Client: An arginine sits on a strand of my target, beside a run of three leucines. The protein is TsaE, the tRNA threonylcarbamoyladenosine biosynthesis protein from Robiginitalea biformata, and I have a minibinder for that site.

The target reads: MKSLDYSLSQIGEAARFILDNAHSKIVCFKGDLGAGKTTLIKEICTILEIEGQVQSPTFGIANEYTLMDSGESIFHLDCYRINCSEEALDFGIEEYLNNGKYVFIEWPDIVDSLLPEMRTEIVILLLNHESRRLTLKNFNT

The starting binder reads: QSLDVDLEIDFEAIRGKDNDEILRIATANLKEQLEAQGFEVVQPVGPALDDGVEFQITFRNRGERWALLVELIRVEPNSDEFTPSLKVFPIQ

Modelled complex:
């Protein structure tokens, strides 16, 4: 387990810290609505040098990006609006999880039973208006 | 900005528990205490640490969002004694 305190102006450091310490490409993000999970994931994608986004019929639940160097896909799943794990199965979450590609998952609790045992979990706590603490835990590694 | 809340840790309920179980017990108990005082709880978030627990409960008071940040850090490895910290502050 590792942790980092950061301000929103240091989000690049937080993103690099995650990439340097995550042992899985399945990376889950827990935190309150105002914690900045989406912004952090987008910063990670910037460091990974994505070249573009592919439109998805999931209406923003699953977003696909393409890596500039390899042409491989990265997936960003936002489970905020999902009410049960059956909805995740309906949009094909298993295809995203079984692809060997990066999958960044916001609001992972509702799909916890579908996640592989080998995963990285990020928890973001608000310390005040400007500061966050992230805690990184690698599971089954 | 400050908010007066009466919160306490039930140390007997967490005695002899591992950190994952402490996290579950303490979050449930503090959620109940906040609800009993009329606050609308949103959702607890937090990790079990190697030396204790650290978690956050967000809640609403009269439409405003607030956070309770809790740290329960063991005084010594494997001790049932904790150094508690409870902080309440507004959030967006």
């Amino acid at each position: 387990m590792k942790s980092l305190d950061y301000s929103l102006s240091q989000i690049g450091e937080a993103a690099r810290f995650i990439l340097d310490n995550a042992h899985s490409k399945i990376v889950c993000f827990k935190g309150d609505l105002g914690a900045g999970k989406t912004t952090l994931i987008k910063e990670i994608c910037t460091i990974l040098e994505i070249e573009g986004q592919v439109q998805s019929p999931t209406f923003g639940i699953a977003n696909e990006y393409t890596l500039m160097d390899s042409g491989e896909s990265i997936f960003h799943l936002d489970c905020y609006r999902i009410n049960c794990s059956e909805e995740a199965l309906d949009f094909g979450i298993e295809e995203y999880l079984n692809n060997g590609k990066y999958v960044f998952i916001e609001w992972p609790d509702i799909v916890d039973s579908l996640l592989p045992e080998m995963r990285t979990e990020i928890v973001i706590l608000l310390l005040n208006h400007e500061s966050r603490r992230l805690t990184l835990k690698n599971f089954n590694t | 900005q400050s908010l007066d809340v009466d919160l306490e840790i039930d140390f007997e309920a967490i005695r002899g528990k591992d950190n994952d179980e402490i996290l579950r017990i303490a979050t449930a108990n503090l959620k109940e205490q906040l609800e009993a005082q009329g606050f609308e709880v949103v959702q607890p978030v937090g990790p079990a640490l190697d030396d204790g627990v650290e978690f956050q409960i967000t809640f609403r008071n009269r439409g405003e969002r607030w956070a309770l940040l809790v740290e329960l850090i063991r005084v010594e490895p494997n001790s049932d004694e904790f150094t508690p910290s409870l902080k309440v502050f507004p959030i967006q």

Consultant: That arginine is the target's Arg133, and the leucines are Leu125, Leu126 and Leu127. Every structure and effect here comes from a prediction model, with no binding measured. Each step changes the binder and is compared with the reference, the best design so far.

Client: What does p.Glu54Ser + p.Glu71Ser + p.Phe89Trp do?

Consultant: Predicted binding is much weaker, and the model cannot place the binder reliably. In the reference, both glutamates form salt bridges with target Arg133, while Phe89 rests against target Leu126, Leu127 and Asn128. Serine has no charge and tryptophan needs more room, but their effects cannot be separated.

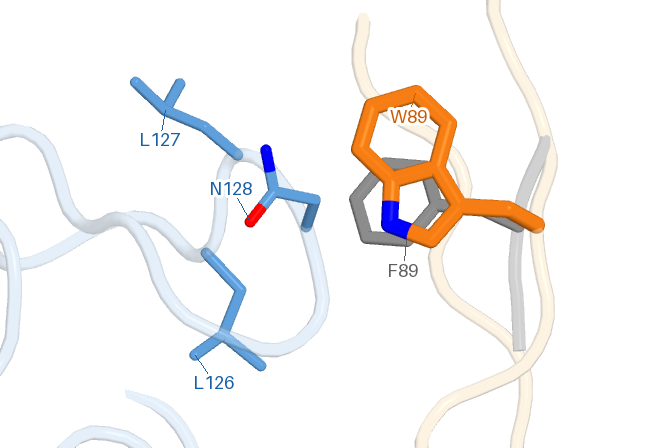
p.Phe89Trp overlaid on the reference pose by target Leu126, Leu127 and Asn128, with the old side chain gray, the new one orange and target residues blue. In every panel, a dashed line is a polar contact in that particular model; the text goes by what most predictions agree on, which may be fewer bonds.

Client: And p.Glu54Trp + p.Pro90Asn + p.Ile91Arg?

Consultant: This gives far weaker predicted binding, with no trustworthy arrangement. Besides removing an acid, it replaces the binder's Pro90, which grazes target His129, and puts a charge where the loop residue Ile91 meets target Leu126. Any of these could contribute.

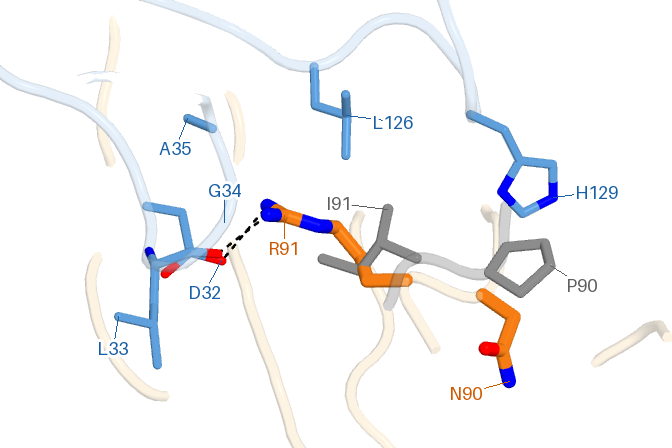
p.Ile91Arg and p.Pro90Asn near target Asp32, Leu126 and His129.

Client: How does p.Ala48Leu fare?

Consultant: Predicted binding weakens. Ala48, on the binder's first strand, brushes target Met1 and Lys137, whereas leucine brushes only Met1. The extra bulk buys no packing, though such faint contacts hardly explain the loss.

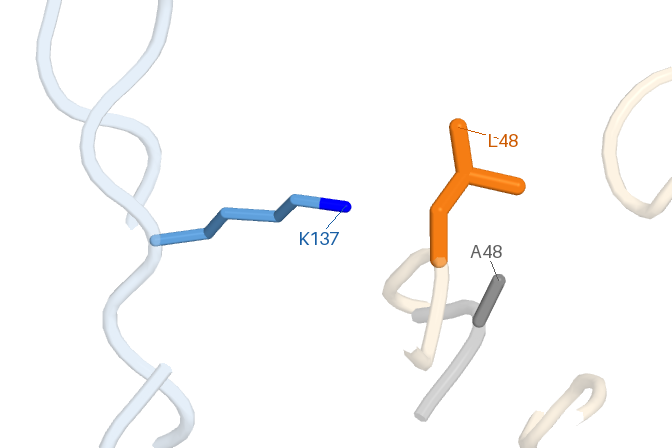
p.Ala48Leu beside target Lys137.

Client: What about p.Thr58Ser?

Consultant: Predicted binding is essentially unchanged, so the reference keeps threonine. On the binder's second strand, either residue hydrogen-bonds to target Asp32. Serine loses the accompanying packing, which suggests that threonine's methyl group adds little.

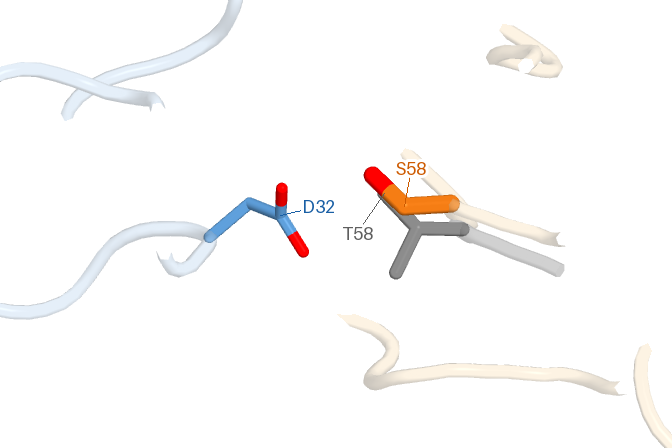
p.Thr58Ser beside target Asp32.

Client: Take p.Leu69Phe.

Consultant: The prediction is for weaker binding. Leu69, on the binder's third strand, only skims the target's three leucines, and phenylalanine packs against Leu125 and Leu127. Closer hydrophobic contact would normally help, so the contacts do not account for this result.

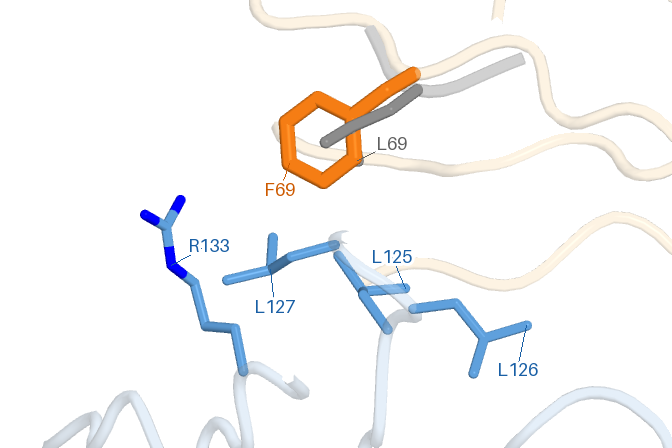
p.Leu69Phe with target Leu125, Leu126, Leu127 and Arg133.

Client: What happens with p.Gln56Arg?

Consultant: Predicted binding becomes much weaker, and the binder's placement is uncertain. Gln56, on its second strand, lies against target Leu126 and hydrogen-bonds to that residue's backbone. Arginine can donate hydrogen bonds too, but its length and charge probably suit this spot poorly.

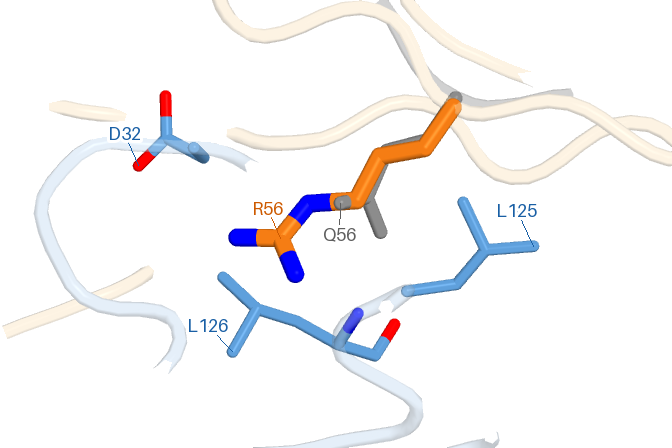
p.Gln56Arg overlaid on the reference pose, near target Asp32, Leu125 and Leu126.

Client: Suppose we have p.Glu71His + p.Phe89His + p.Ile91Arg.

Consultant: Binding is predicted to be far weaker, without a dependable model of the complex. The binder gives up an acid facing target Arg133, and two hydrophobic side chains on target Leu126 turn polar. Both losses are plausible causes, but neither is isolated.

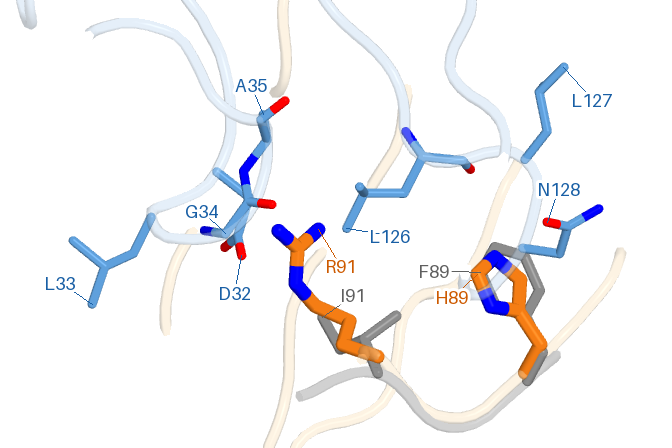
p.Phe89His and p.Ile91Arg overlaid on the reference pose, near target Asp32, Leu126, Leu127 and Asn128.

Client: How about p.Pro47Glu + p.Leu69His + p.Ile91Glu?

Consultant: Much weaker binding is predicted, and no convincing pose emerges. Pro47, on the binder's first strand, normally sits against target Val123 and Thr135. All three changes bring polar or charged groups to largely nonpolar surfaces, where shedding water may be costly.

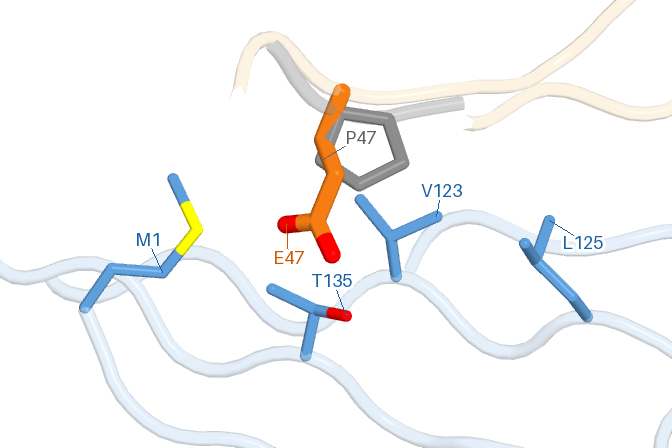
p.Pro47Glu overlaid on the reference pose, near target Met1, Val123, Leu125 and Thr135.

Client: And p.Glu54Trp alone?

Consultant: By itself it makes predicted binding far weaker, leaving the pose unresolved. Glu54, on the binder's second strand, lies across target Leu125 and pairs with Arg133. Tryptophan could cover a leucine but cannot form a salt bridge, so lost charge, added bulk or both may be responsible.

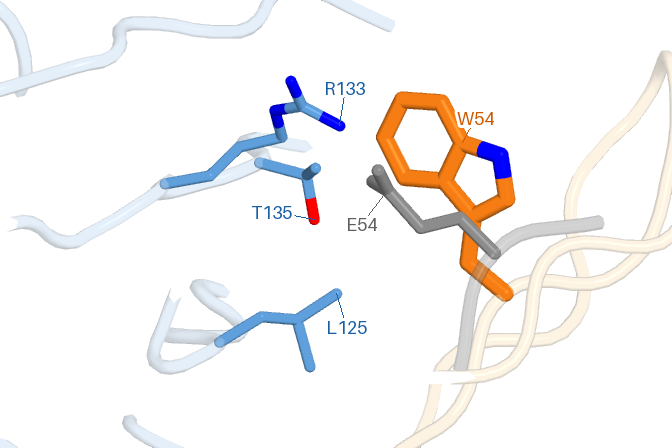
p.Glu54Trp near target Leu125, Arg133 and Thr135.

Client: What comes of p.Val45Gln + p.Arg65Lys + p.Phe89Trp?

Consultant: Predicted binding again ends up much weaker, with no reliable placement. In the reference, Val45 contacts target Gly31 and Leu125, and Arg65 forms a salt bridge with target Asp32. Glutamine adds polarity, lysine keeps the charge with less reach, and tryptophan enlarges the ring. The blame cannot be assigned to one.

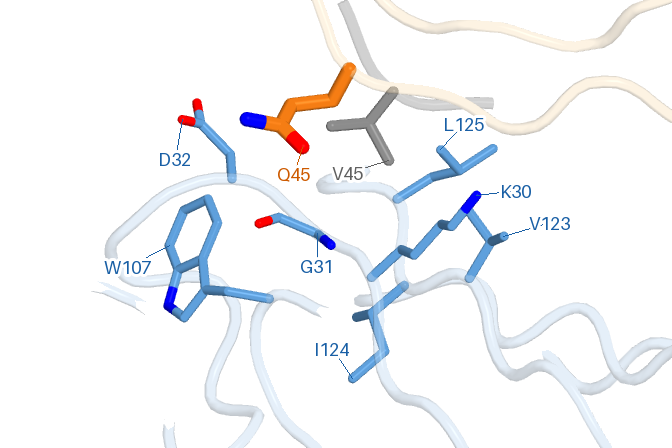
p.Val45Gln near target Lys30, Gly31, Asp32 and Leu125.

Client: Consider p.Arg65Tyr + p.Glu71Arg + p.Ile91Thr.

Consultant: Here predicted binding is weaker. On the binder's third strand, Tyr65 loses the bridge to target Asp32 and finds no stable replacement, while Arg71 brings a positive charge close to target Arg133. Thr91 still packs against target Leu126, but the binder's Leu49 leaves target Met1. The disrupted charge pairs are a likely explanation, though neither is tested alone.

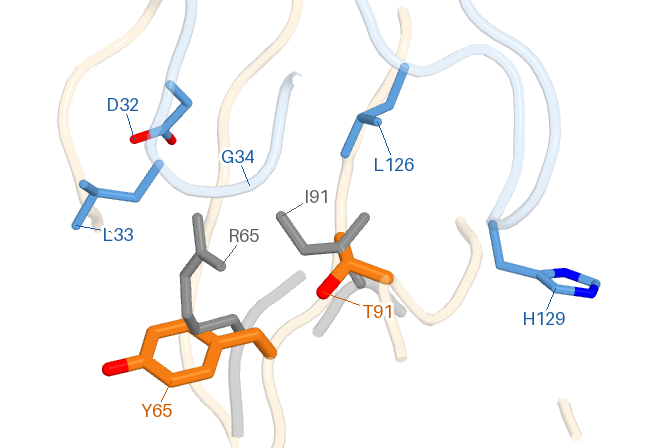
p.Ile91Thr and p.Arg65Tyr near target Asp32, Leu126 and His129.

Client: What does p.Phe89Leu give?

Consultant: Far weaker predicted binding, and an undetermined pose. Leucine is still hydrophobic, so this fourth-strand position apparently needs phenylalanine's particular size and flat shape to span target Leu126, Leu127 and Asn128. The earlier losses with tryptophan and histidine fit that reading, although they involve other changes.

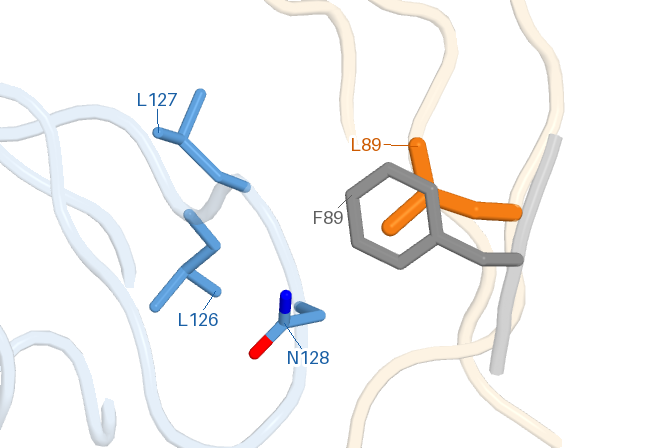
p.Phe89Leu by target Leu126, Leu127 and Asn128.

Client: And p.Gln56Val?

Consultant: The model predicts much weaker binding and cannot settle on a position for the binder. Valine has no side-chain group to hydrogen-bond with the backbone of target Leu126. Together with the arginine result, this points to a need for glutamine's neutral amide at just that reach.

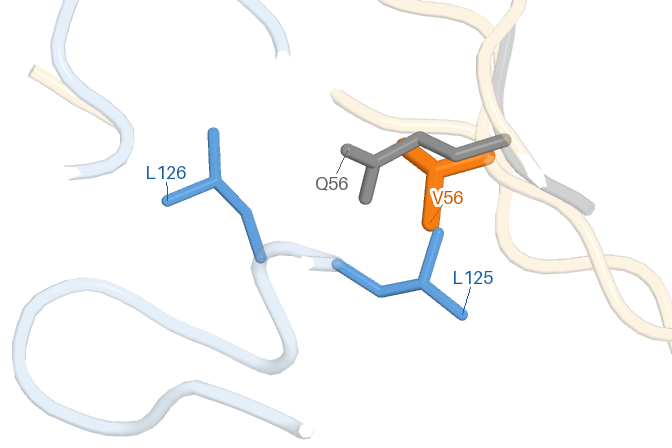
p.Gln56Val near target Leu125 and Leu126.

Client: How does p.Ile22Val + p.Val42Leu + p.Lys87Arg fare?

Consultant: Predicted binding is stronger, and this design becomes the reference. Binder positions 22, in a helix, and 42, in a loop, have no lasting target contact before or after. Neither does Lys87 on the fourth strand, but arginine there hydrogen-bonds to the backbone of target Leu127. The binder's Leu49 meanwhile loses target Met1. The new bond may explain the gain, but the three changes are only seen together.

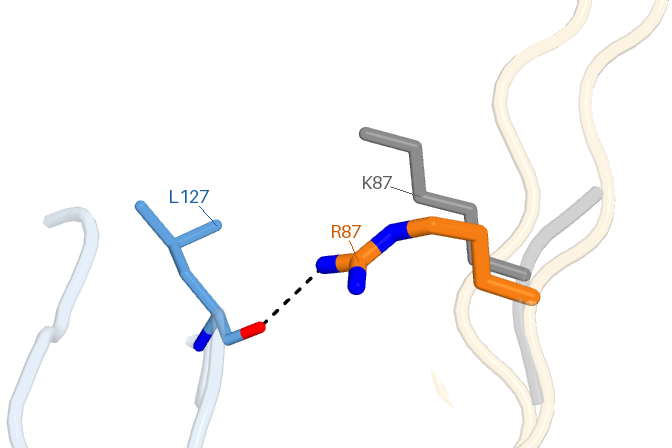
p.Lys87Arg beside target Leu127.

Client: What about p.Pro47Val on that reference?

Consultant: It makes predicted binding much stronger and is carried forward. Valine packs against target Val123 and Thr135 just as proline does, and the new contacts appear elsewhere. The binder's Ala48 gains a backbone hydrogen bond to target Lys137, Leu49 returns to target Met1, and Leu69 settles against target Leu125. Proline restricts the backbone and lacks an amide hydrogen, so valine, which favors strands, probably lets this one lie better along the target while staying nonpolar.

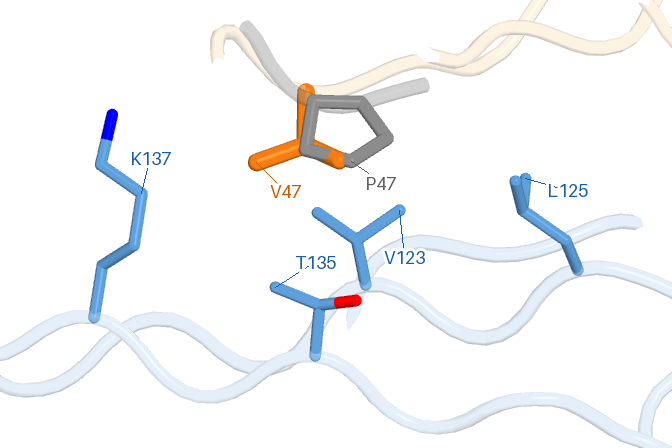
p.Pro47Val with target Val123, Leu125, Thr135 and Lys137.

Client: And p.Gln43Tyr?

Consultant: Predicted binding stays about level, so the change is not kept. Gln43, in a binder loop, only grazes target Asp109, whereas tyrosine lies against target Gly31, Asp32 and Trp107. The contacts do not reveal why that extra packing brings no benefit.

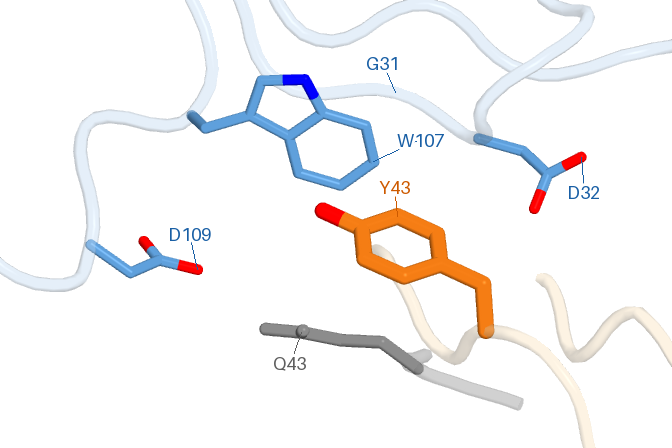
p.Gln43Tyr near target Gly31, Asp32, Trp107 and Asp109.

Client: Which design is best overall?

Consultant: The one carrying p.Ile22Val + p.Val42Leu + p.Pro47Val + p.Lys87Arg. Its interface is modelled with confidence, and its predicted binding is much stronger than the starting binder's.

Its sequence is: QSLDVDLEIDFEAIRGKDNDEVLRIATANLKEQLEAQGFEVLQPVGVALDDGVEFQITFRNRGERWALLVELIRVEPNSDEFTPSLRVFPIQ

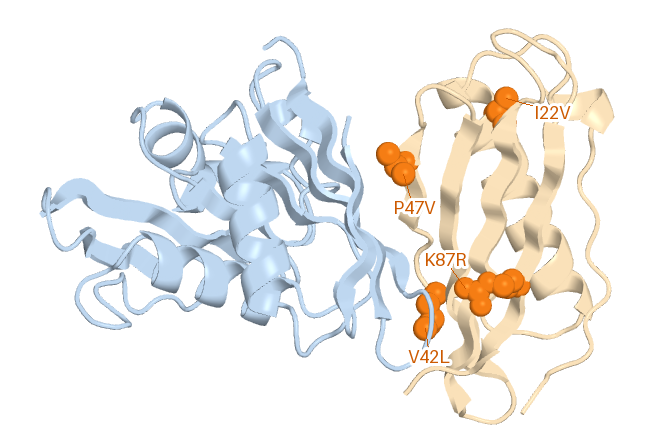
The whole final complex, with the target pale blue, the binder pale orange and the side chains that differ from the start as orange spheres.

Client: So what does this target want from a binder?

Consultant: The predictions favor strands that cover the target's leucines, with polar partners around them. The clearest requirements on the binder are Glu54 facing target Arg133, Gln56 bonding to the backbone of target Leu126, and Phe89 spanning target Leu126 to Asn128. They also favor the nonpolar, strand-forming Val47 against target Val123 and Thr135, with a small Ala48 next to it and leucine at 69.

Target Asp32 accepts either threonine or serine at binder position 58. The support is less direct, coming only from combined changes, for Arg65 pairing with target Asp32, Glu71 with target Arg133, Arg87 reaching the backbone of target Leu127, and hydrophobic side chains at 45 and 91.

The predictions argue against proline at 47, positive charge facing target Arg133, and polar replacements across the hydrophobic patch. Nor do they reward bulk for its own sake, since larger side chains at 43, 48 and 69 bring no gain in predicted binding.